The site posed a mixed chemical problem: a binder had to satisfy the backbone groups of an exposed strand while also accommodating two arginines, the polar face of a helix and several nonpolar side chains. The target was a bacterial iron-only hydrogenase system regulator, and the starting design was a 93-residue minibinder.

Target sequence: MNRRIGVIGIVIEEPRLVSEKVNAIISQHGDIVLGRMGIPRPEYQVGVVSLIIEGTTDEIGSLTGRLGNIPGVTVKSALTTKTLQKEQDHD

Starting design: QELPVLAYVTFKVRKSDDDNDEGVKLVKKLLKKAKGSKKEAKKVAKRIDPGSAAPVKEDAPGLVIPITDKLAVLVQVDEKPDAYWVTVVLLAL

Modelled complex:
């Protein structure tokens, strides 16, 4: 398994319009989400969300692609550059 | 009247076959307590500003913890087949 770990930064413009869709997409990718933090800035009609994620390149790409397709949603990621290997006895 | 969300966090606690997993034991205790206060937590959850994008479910078990006259915390536990999702929302009153 080619798993990567990292963070996804999400900026949501006009969150009253899109937050339900954003939440649905994140929920649909719950298998790769380890945690989430959000700070709303309603005075600017903006929300800021950070996800801690662990998943395959395809799973992460699906999440970021679907979020980035929403008008007013900006997504950036910072991920490990190498795939992770579990520190387990395989023998 | 909508309650402003100052911040929130959600994190996953994976279920374990190990009955001695202390984190799972603590979340199970939290879930039991949250089920007992679900009706009160639902009233608060309905008032949360939907523009906050907080991942709050109106009918999830939850607790409301007053911090000050102007500040409270909503804690929800959402049980899924493989994990508990714990959400903590800091609210202005």
């Amino acid at each position: 398994m080619n798993r990567r770990i990292g963070v996804i930064g999400i900026v949501i413009e006009e969150p009253r319009l899109v937050s339900e869709k954003v939440n649905a997409i994140i929920s649909q990718h719950g298998d790769i989400v380890l945690g989430r933090m959000g700070i709303p800035r309603p005075e600017y009609q903006v929300g800021v969300v950070s996800l801690i994620i662990e998943g395959t390149t395809d799973e992460i790409g699906s999440l970021t692609g679907r979020l980035g397709n929403i008008p007013g949603v900006t997504v950036k990621s910072a991920l490990t550059t190498k795939t992770l290997q579990k520190e387990q006895d395989h023998d | 009247q909508e309650l402003p969300v100052l911040a929130y966090v959600t994190f996953k606690v994976r279920k374990s076959d190990d009955d001695n997993d202390e984190g799972v034991k603590l979340v199970k205790k939290l879930l039991k307590k949250a089920k007992g206060s679900k009706k009160e937590a639902k009233k608060v959850a309905k008032r949360i500003d939907p523009g906050s994008a907080a991942p709050v479910k109106e009918d999830a078990p939850g607790l409301v913890i007053p911090i000050t006259d102007k500040l409270a915390v909503l804690v929800q536990v959402d049980e899924k087949p493989d994990a508990y999702w714990v959400t903590v929302v800091l609210l202005a009153l």

Every structure and binding outcome here was computed rather than measured. In the starting model, the binder's first strand paired with the target's strand through Tyr8, Thr10 and Lys12, while the loop from Asp49 to Pro55 lay against the target's helix. Each candidate was made from the best design so far, called the baseline. Residues belong to the binder unless assigned to the target.

With the starting design as the baseline, lysine in place of Tyr8, glutamate in place of Lys12 and valine in place of Ala53 sharply lowered predicted affinity. The complex could not be modelled reliably. Tyr8 had lain across target Arg36, Met37 and Gly38, and Lys12 had hydrogen-bonded to the target backbone at Gly30, Asp31 and Val33. Losing both the ring and that donor may have been responsible.

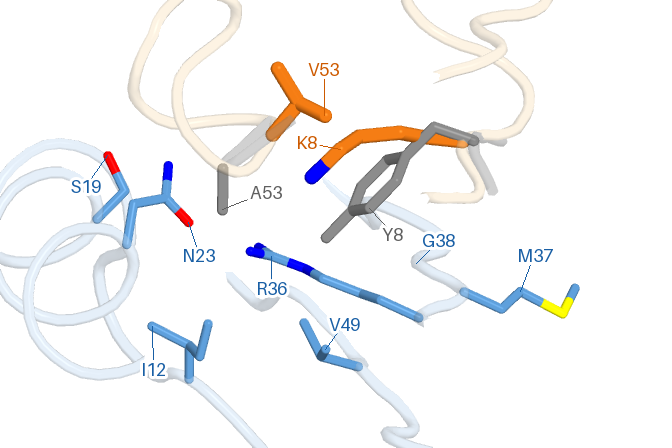
Lysine in place of Tyr8 and valine in place of Ala53 are overlaid on the earlier pose, with old side chains gray, new ones orange and target residues, including Asn23 and Arg36, blue. Here and below, any dashes link polar atoms that lie close in one sampled model; the description keeps to bonds found in a majority of the models.

With aspartate in place of Glu2, lysine in place of Tyr8, glycine in place of Thr10 and glutamate in place of Gly51, binding was expected to be much poorer. Again no dependable pose emerged. Thr10 had paired with the backbone of target Arg36, and flexible glycine may have loosened that strand, while lysine would bring positive charge near the arginine.

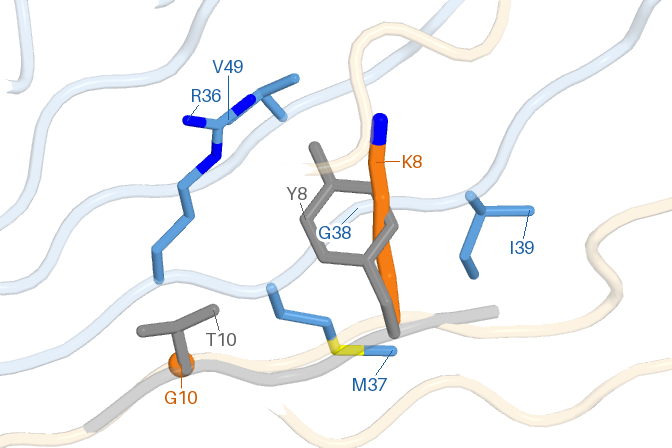
Lysine in place of Tyr8 and glycine in place of Thr10 are overlaid on the earlier pose beside target Arg36 to Ile39.

The predicted interface for aspartate in place of Glu2, asparagine in place of Tyr8 and leucine in place of Phe11 was far worse than the baseline's. The shorter Asp2 lost the salt bridge to target Arg16. Asn8 held target Gly38 but gave up tyrosine's contacts with target Arg36 and Met37, suggesting insufficient reach. Position 11 stayed peripheral.

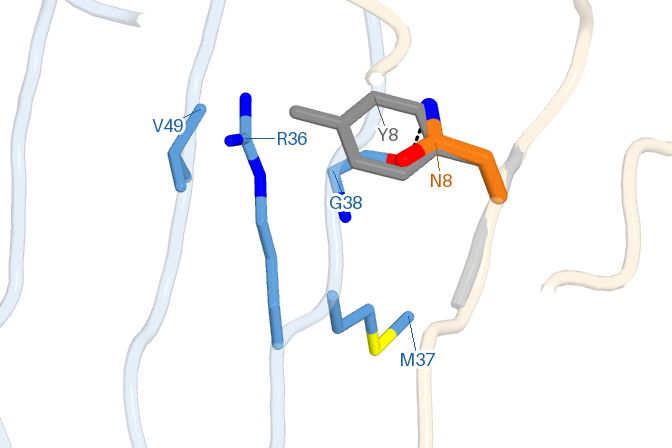
Asparagine in place of Tyr8 is shown with target Arg36, Met37 and Gly38.

Relative to the baseline, glutamine in place of Glu2, tyrosine in place of both Leu6 and Asp49, and lysine in place of Pro55 greatly reduced computed affinity. Both salt bridges to target Arg16 disappeared, and the packing of Tyr49 against that arginine apparently did not compensate. Lys55 also lost proline's contact with target Arg36.

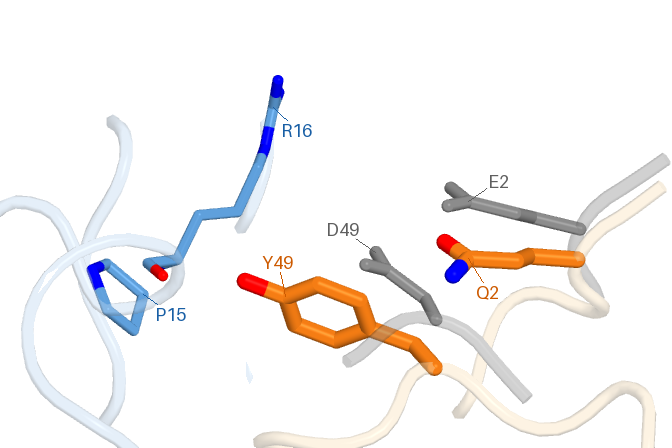
Tyrosine in place of Asp49 and glutamine in place of Glu2 appear with target Pro15 and Arg16.

Given tryptophan in place of Tyr8, isoleucine in place of Phe11, leucine in place of Gly51 and asparagine in place of Pro55, binding was predicted to be poorer. Trp8 reached target Val49, Leu51 added packing around target Pro15, and Asn55 hydrogen-bonded to target Arg36. However, the bonds from Tyr8 and Ala53 to that arginine vanished, as did the Glu2 salt bridge, and these losses may have outweighed the gains.

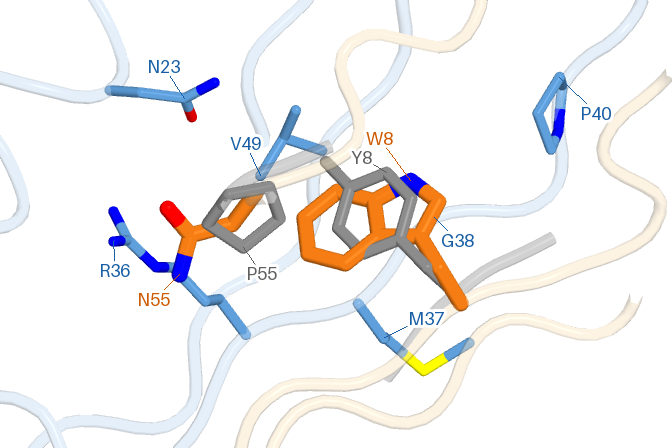
Tryptophan in place of Tyr8 and asparagine in place of Pro55 appear with target Asn23, Arg36 and Val49.

The modelled interface for glutamate in place of Pro50, glutamine in place of Ala53 and asparagine in place of Pro55 was worse than the baseline's. Gln53 met target Ile12 and Val49, and Asn55 bonded to target Asn23. Yet the loop's backbone lost its hydrogen bonds to target Ser19 and Asn23, and Tyr8 its bond to target Arg36. The prolines may have helped shape this loop.

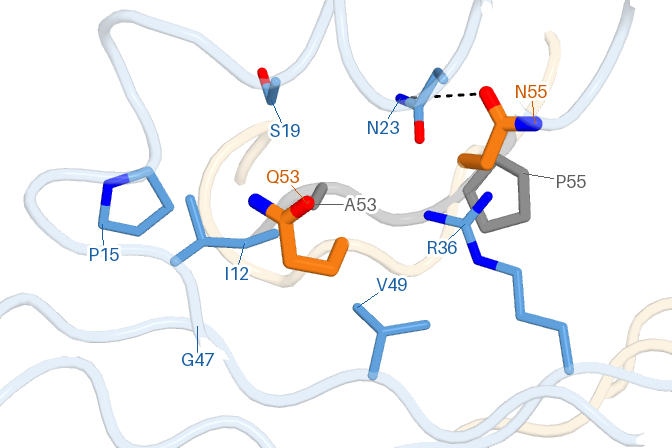
Glutamine in place of Ala53 and asparagine in place of Pro55 appear with target Ile12, Asn23 and Val49.

Against the baseline, methionine in place of Leu6, threonine in place of Tyr8 and tryptophan in place of Gly51 lowered predicted affinity. Thr8 preserved strand pairing but no longer covered target Arg36 and Met37. Trp51 settled against target Pro15 and Arg16, while Pro50 lost its bond to target Ser19 and Ser52 left target Pro40, so the added bulk may have disturbed its neighbours.

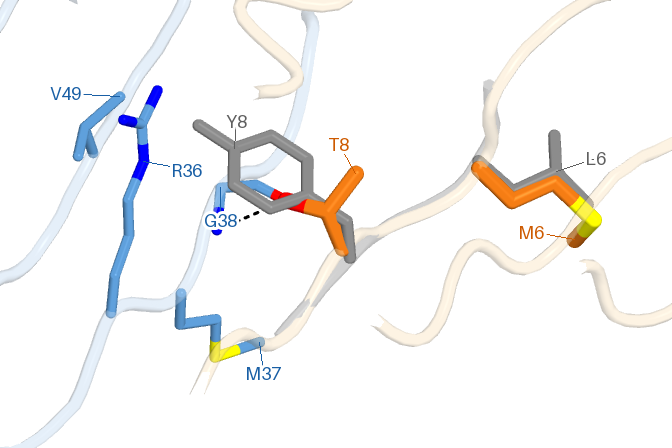
Threonine in place of Tyr8 and methionine in place of Leu6 are shown with target Arg36 to Gly38.

With alanine in place of Val5, tryptophan in place of Tyr8 and aspartate in place of Ala53, binding was expected to be much weaker. Ala5 only grazed target Pro40, where valine had packed, and Trp8 packed broadly without tyrosine's bond to target Arg36. Asp53 lost both of alanine's backbone hydrogen bonds and set a charge against nonpolar target Val49, probably a poor match.

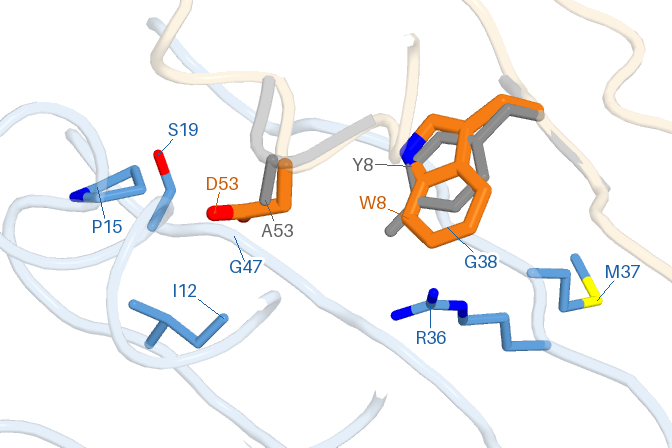
Tryptophan in place of Tyr8 and aspartate in place of Ala53 appear with target Ile12, Ser19 and Arg36.

For leucine in place of Glu2, serine in place of both Val5 and Asp49, and lysine in place of Pro50, the predicted interface was far worse than the baseline's. This candidate's placement was uncertain. It removed both acidic partners of target Arg16 and added a positive charge nearby, plausibly turning attraction into repulsion.

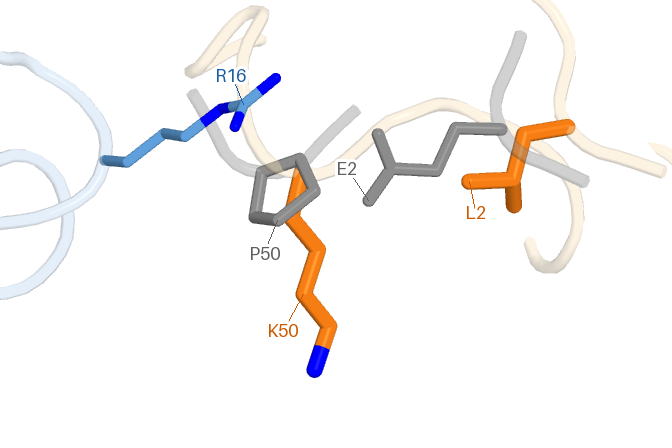
Lysine in place of Pro50 and leucine in place of Glu2 are shown with target Arg16.

Compared with the baseline, phenylalanine in place of Tyr8, leucine in place of Lys12 and glutamine in place of Pro50 cut computed affinity steeply. Strand pairing and ring packing survived, but Phe8 lacked the hydroxyl that had bonded to target Arg36, and Leu12 lacked the amine that had engaged the target backbone. Gln50 lost the bond to target Ser19. Packing apparently could not replace these polar contacts.

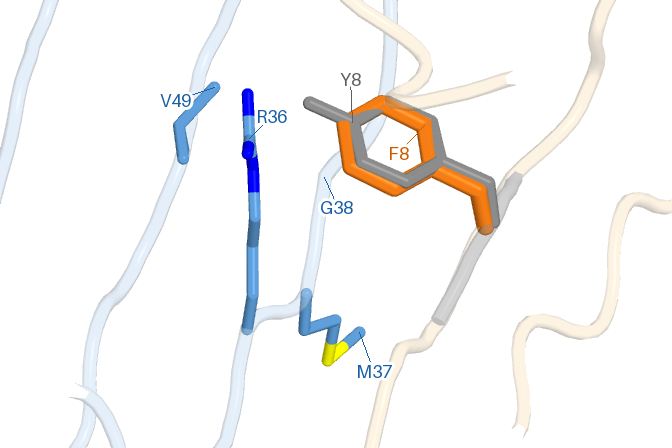
Phenylalanine in place of Tyr8 is shown with target Arg36, Met37 and Gly38.

With isoleucine in place of Phe11, valine in place of Ala53, lysine in place of Asp69 and phenylalanine in place of Trp85, binding was predicted to be better. Val53 kept the backbone bonds to target Asn23 and Arg36 and added packing against target Ile12, Ser19 and Val22. Ile11 stayed peripheral, Lys69 made no lasting contact, and both Phe85 and Lys12 lost touch with target Val33. The fit of a compact nonpolar group at position 53 was the likeliest explanation, although no candidate isolated it. All four mutations entered the baseline.

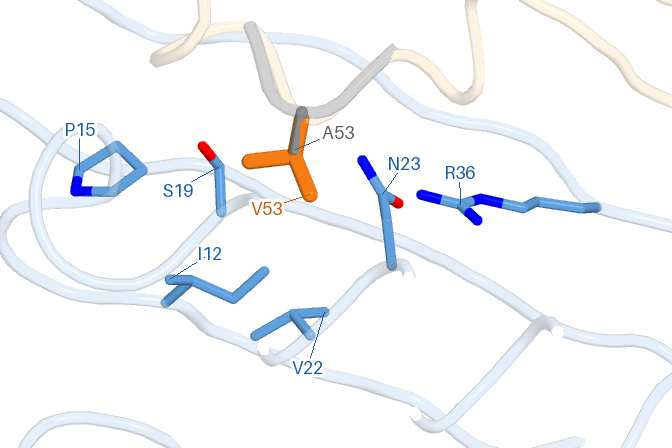
Valine in place of Ala53 is shown with target Ile12, Ser19, Val22 and Asn23.

The computed interface for phenylalanine in place of Glu2, arginine in place of Lys12 and lysine in place of Pro55 was far worse than the new baseline's. The Glu2 salt bridge was gone, and Arg12 bonded to target Asp31 but no longer to target Gly30. Lys55 bonded to target Ser27 instead of resting on target Arg36, possibly through charge repulsion, and Tyr8 lost its bond to that arginine.

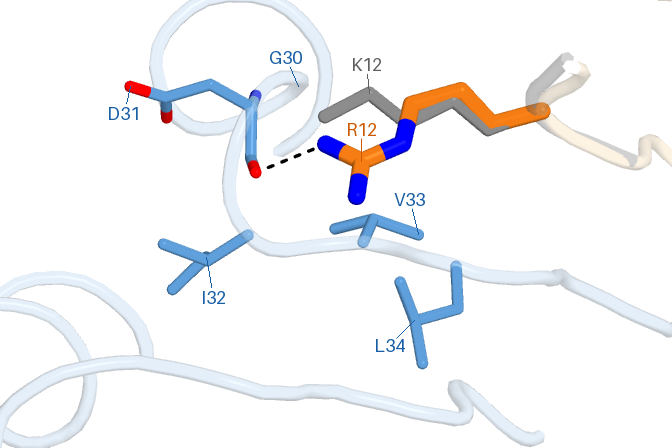
Arginine in place of Lys12 is shown with target Gly30 to Leu34.

Relative to the baseline, glycine in place of Ala7, alanine in place of Gly23 and valine in place of Ile48 raised predicted affinity. Position 7 only brushed the target before and after, and positions 23 and 48 had no steady partner there, so the contacts did not explain the gain. Alanine may have steadied the binder's first helix. All three mutations were carried forward.

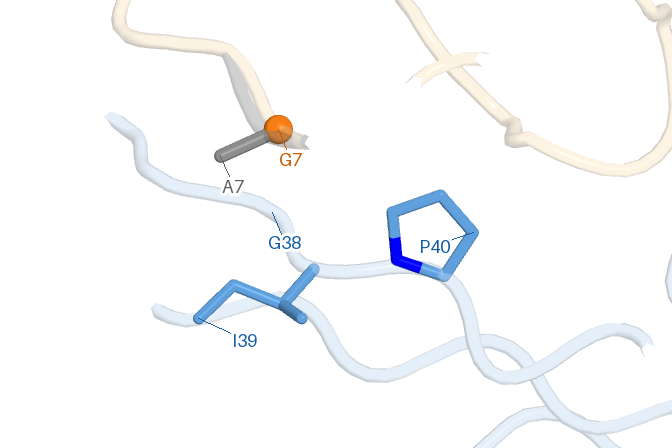
Glycine in place of Ala7 is shown with target Gly38, Ile39 and Pro40.

Given valine in place of Tyr8, glutamine in place of Lys12 and glutamate in place of both Asp49 and Ala54, binding was expected to be much poorer. The model was too uncertain to assign new contacts. All four positions had made polar contacts, including a backbone bond from Ala54 to target Asn23, so strand and loop may both have suffered.

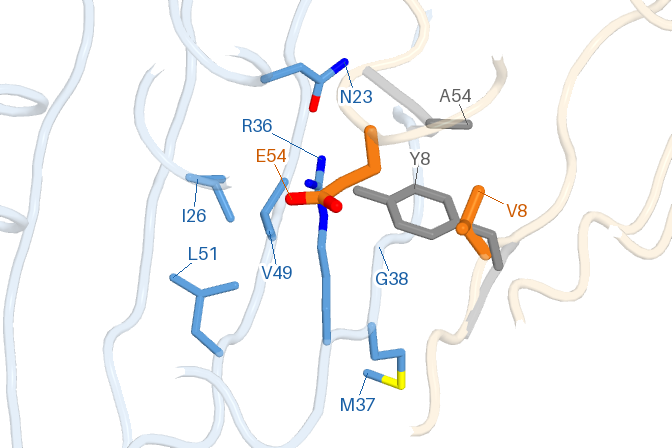
Valine in place of Tyr8 and glutamate in place of Ala54 are overlaid on the earlier pose beside target Asn23 and Arg36.

The predicted interface for threonine in place of Tyr8, methionine in place of Ser52 and glutamine in place of Phe85 fell far below the baseline's. Thr8 again uncovered target Arg36 and Met37, Met52 traded target Pro40 for target Gly47, and Gln85 left target Gly30. The binder shifted and lost hydrogen bonds to the target helix, suggesting that the replaced side chains had helped position it.

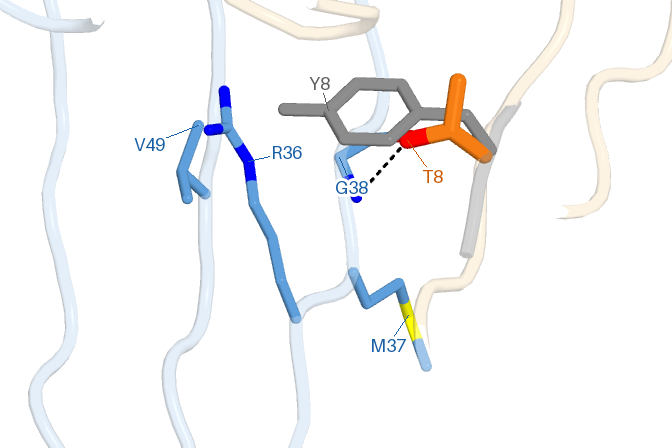
Threonine in place of Tyr8 is shown with target Arg36, Met37 and Gly38.

Against the baseline, proline in place of Val5, methionine in place of Leu6 and glutamate in place of Asp49 greatly lowered modelled affinity. Glu49 kept the salt bridge to target Arg16, and position 6 remained marginal. Pro5 scarcely reached target Pro40, however, and Val53 lost its bond to target Asn23. These modest changes only partly explained so large a drop.

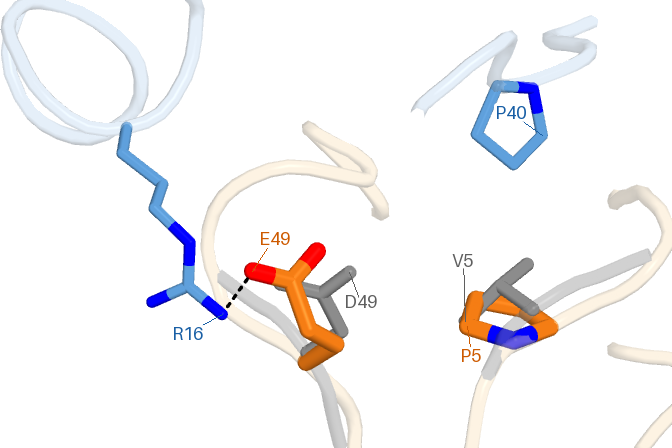
Glutamate in place of Asp49 and proline in place of Val5 appear with target Arg16 and Pro40.

With serine in place of Gly62, aspartate in place of Lys69 and leucine in place of Val73, binding was predicted to be much weaker. None of these positions steadily touched the target in either design, yet the binder moved and Val53 lost its bond to target Asn23. The effect was presumably indirect, perhaps through packing around the binder's second and third strands.

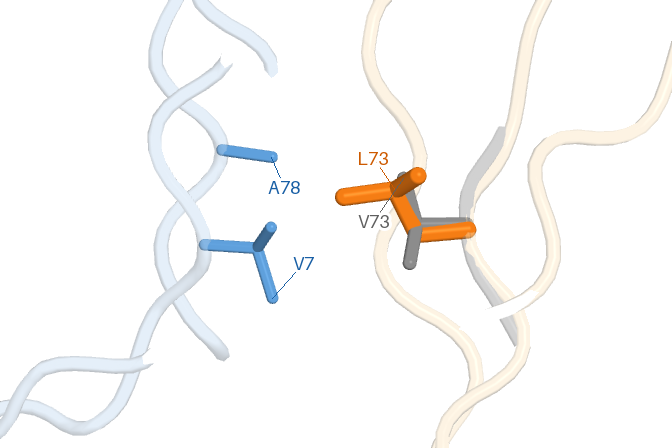
Leucine in place of Val73 is shown with target Val7 and Ala78, with the old binder overlaid on the new pose.

For phenylalanine in place of Tyr8, alanine in place of both Asp49 and Pro50, and valine in place of Pro55, the computed interface was far worse than the baseline's. Phe8 and Val55 maintained their packing, but the Asp49 salt bridge and hydrogen bonds to target Arg36 and Ser19 disappeared. Val53 slipped from target Ser19 and Val22 toward target Val49, suggesting that its fit depended on the surrounding loop.

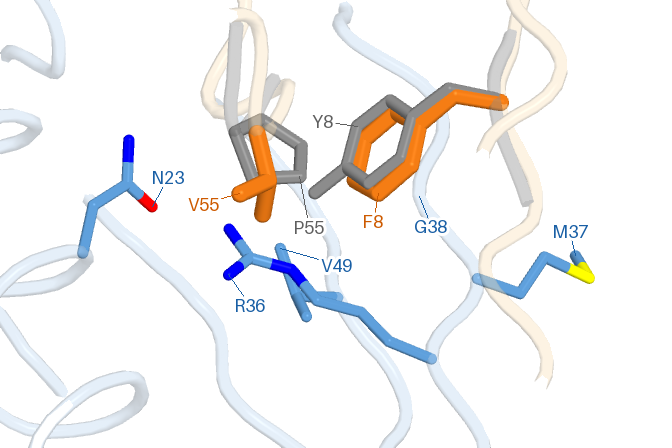
Phenylalanine in place of Tyr8 and valine in place of Pro55 appear with target Asn23, Arg36 and Met37.

Compared with the baseline, leucine in place of both Tyr8 and Ile11, methionine in place of Lys12 and glutamine in place of Ala54 sharply reduced predicted affinity. Leu8 retained only target Gly38, Met12 could not donate lysine's hydrogen bonds to target Gly30 and Asp31, and Gln54 lost the backbone bond to target Asn23. Strand pairing persisted but seemed insufficient by itself.

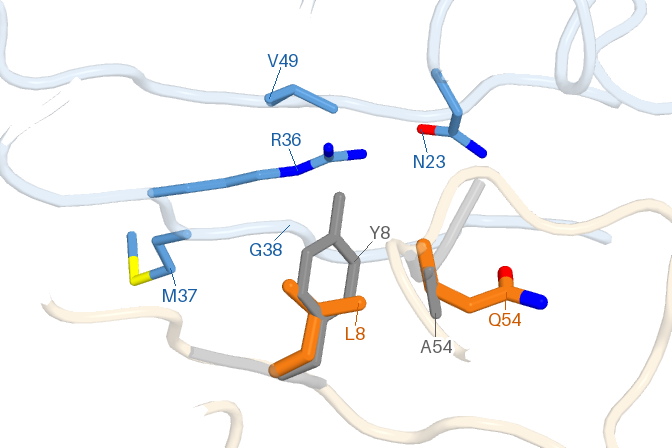
Leucine in place of Tyr8 and glutamine in place of Ala54 appear with target Asn23, Arg36 and Gly38.

The best design overall therefore combined Gly7, Ile11, Ala23, Val48, Val53, Lys69 and Phe85. Its interface was modelled with confidence, and its predicted binding was far better than that of the starting design.

Final design: QELPVLGYVTIKVRKSDDDNDEAVKLVKKLLKKAKGSKKEAKKVAKRVDPGSVAPVKEDAPGLVIPITKKLAVLVQVDEKPDAYFVTVVLLAL

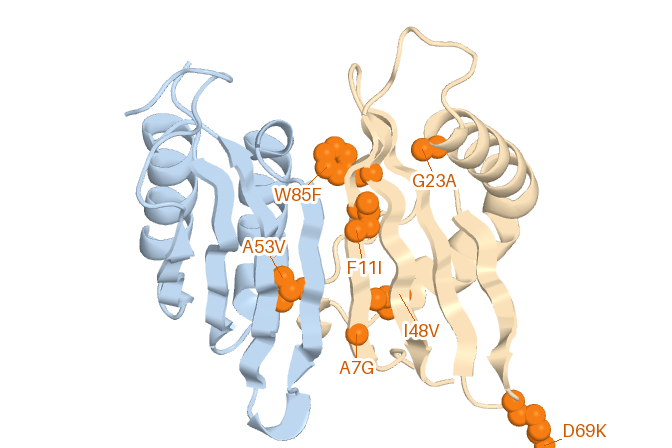
The final complex is shown with the target pale blue, the binder pale orange and side chains that differ from the start as orange spheres.

Because mutations always came in groups, the preferences at single positions remained inferences. The predictions favored a strand paired with target Gly38, Arg36 and Leu34 through positions 8, 10 and 12. Tyrosine at 8 supplied both a ring for packing and a hydroxyl for target Arg36, while lysine at 12 donated hydrogen bonds to the target backbone. They also favored acidic Glu2 and Asp49 around target Arg16, Val5 and small Ser52 against target Pro40, and an aromatic ring at 85 against target Gly30. In the loop, they favored compact, nonpolar Val53 between Pro50 and Pro55, with the backbone bonded to target Ser19, Asn23 and Arg36. They weighed against replacing Tyr8 or Lys12, removing either acid, placing a polar or charged side chain at 53 or lysine at 55, and gaining packing at the expense of existing hydrogen bonds.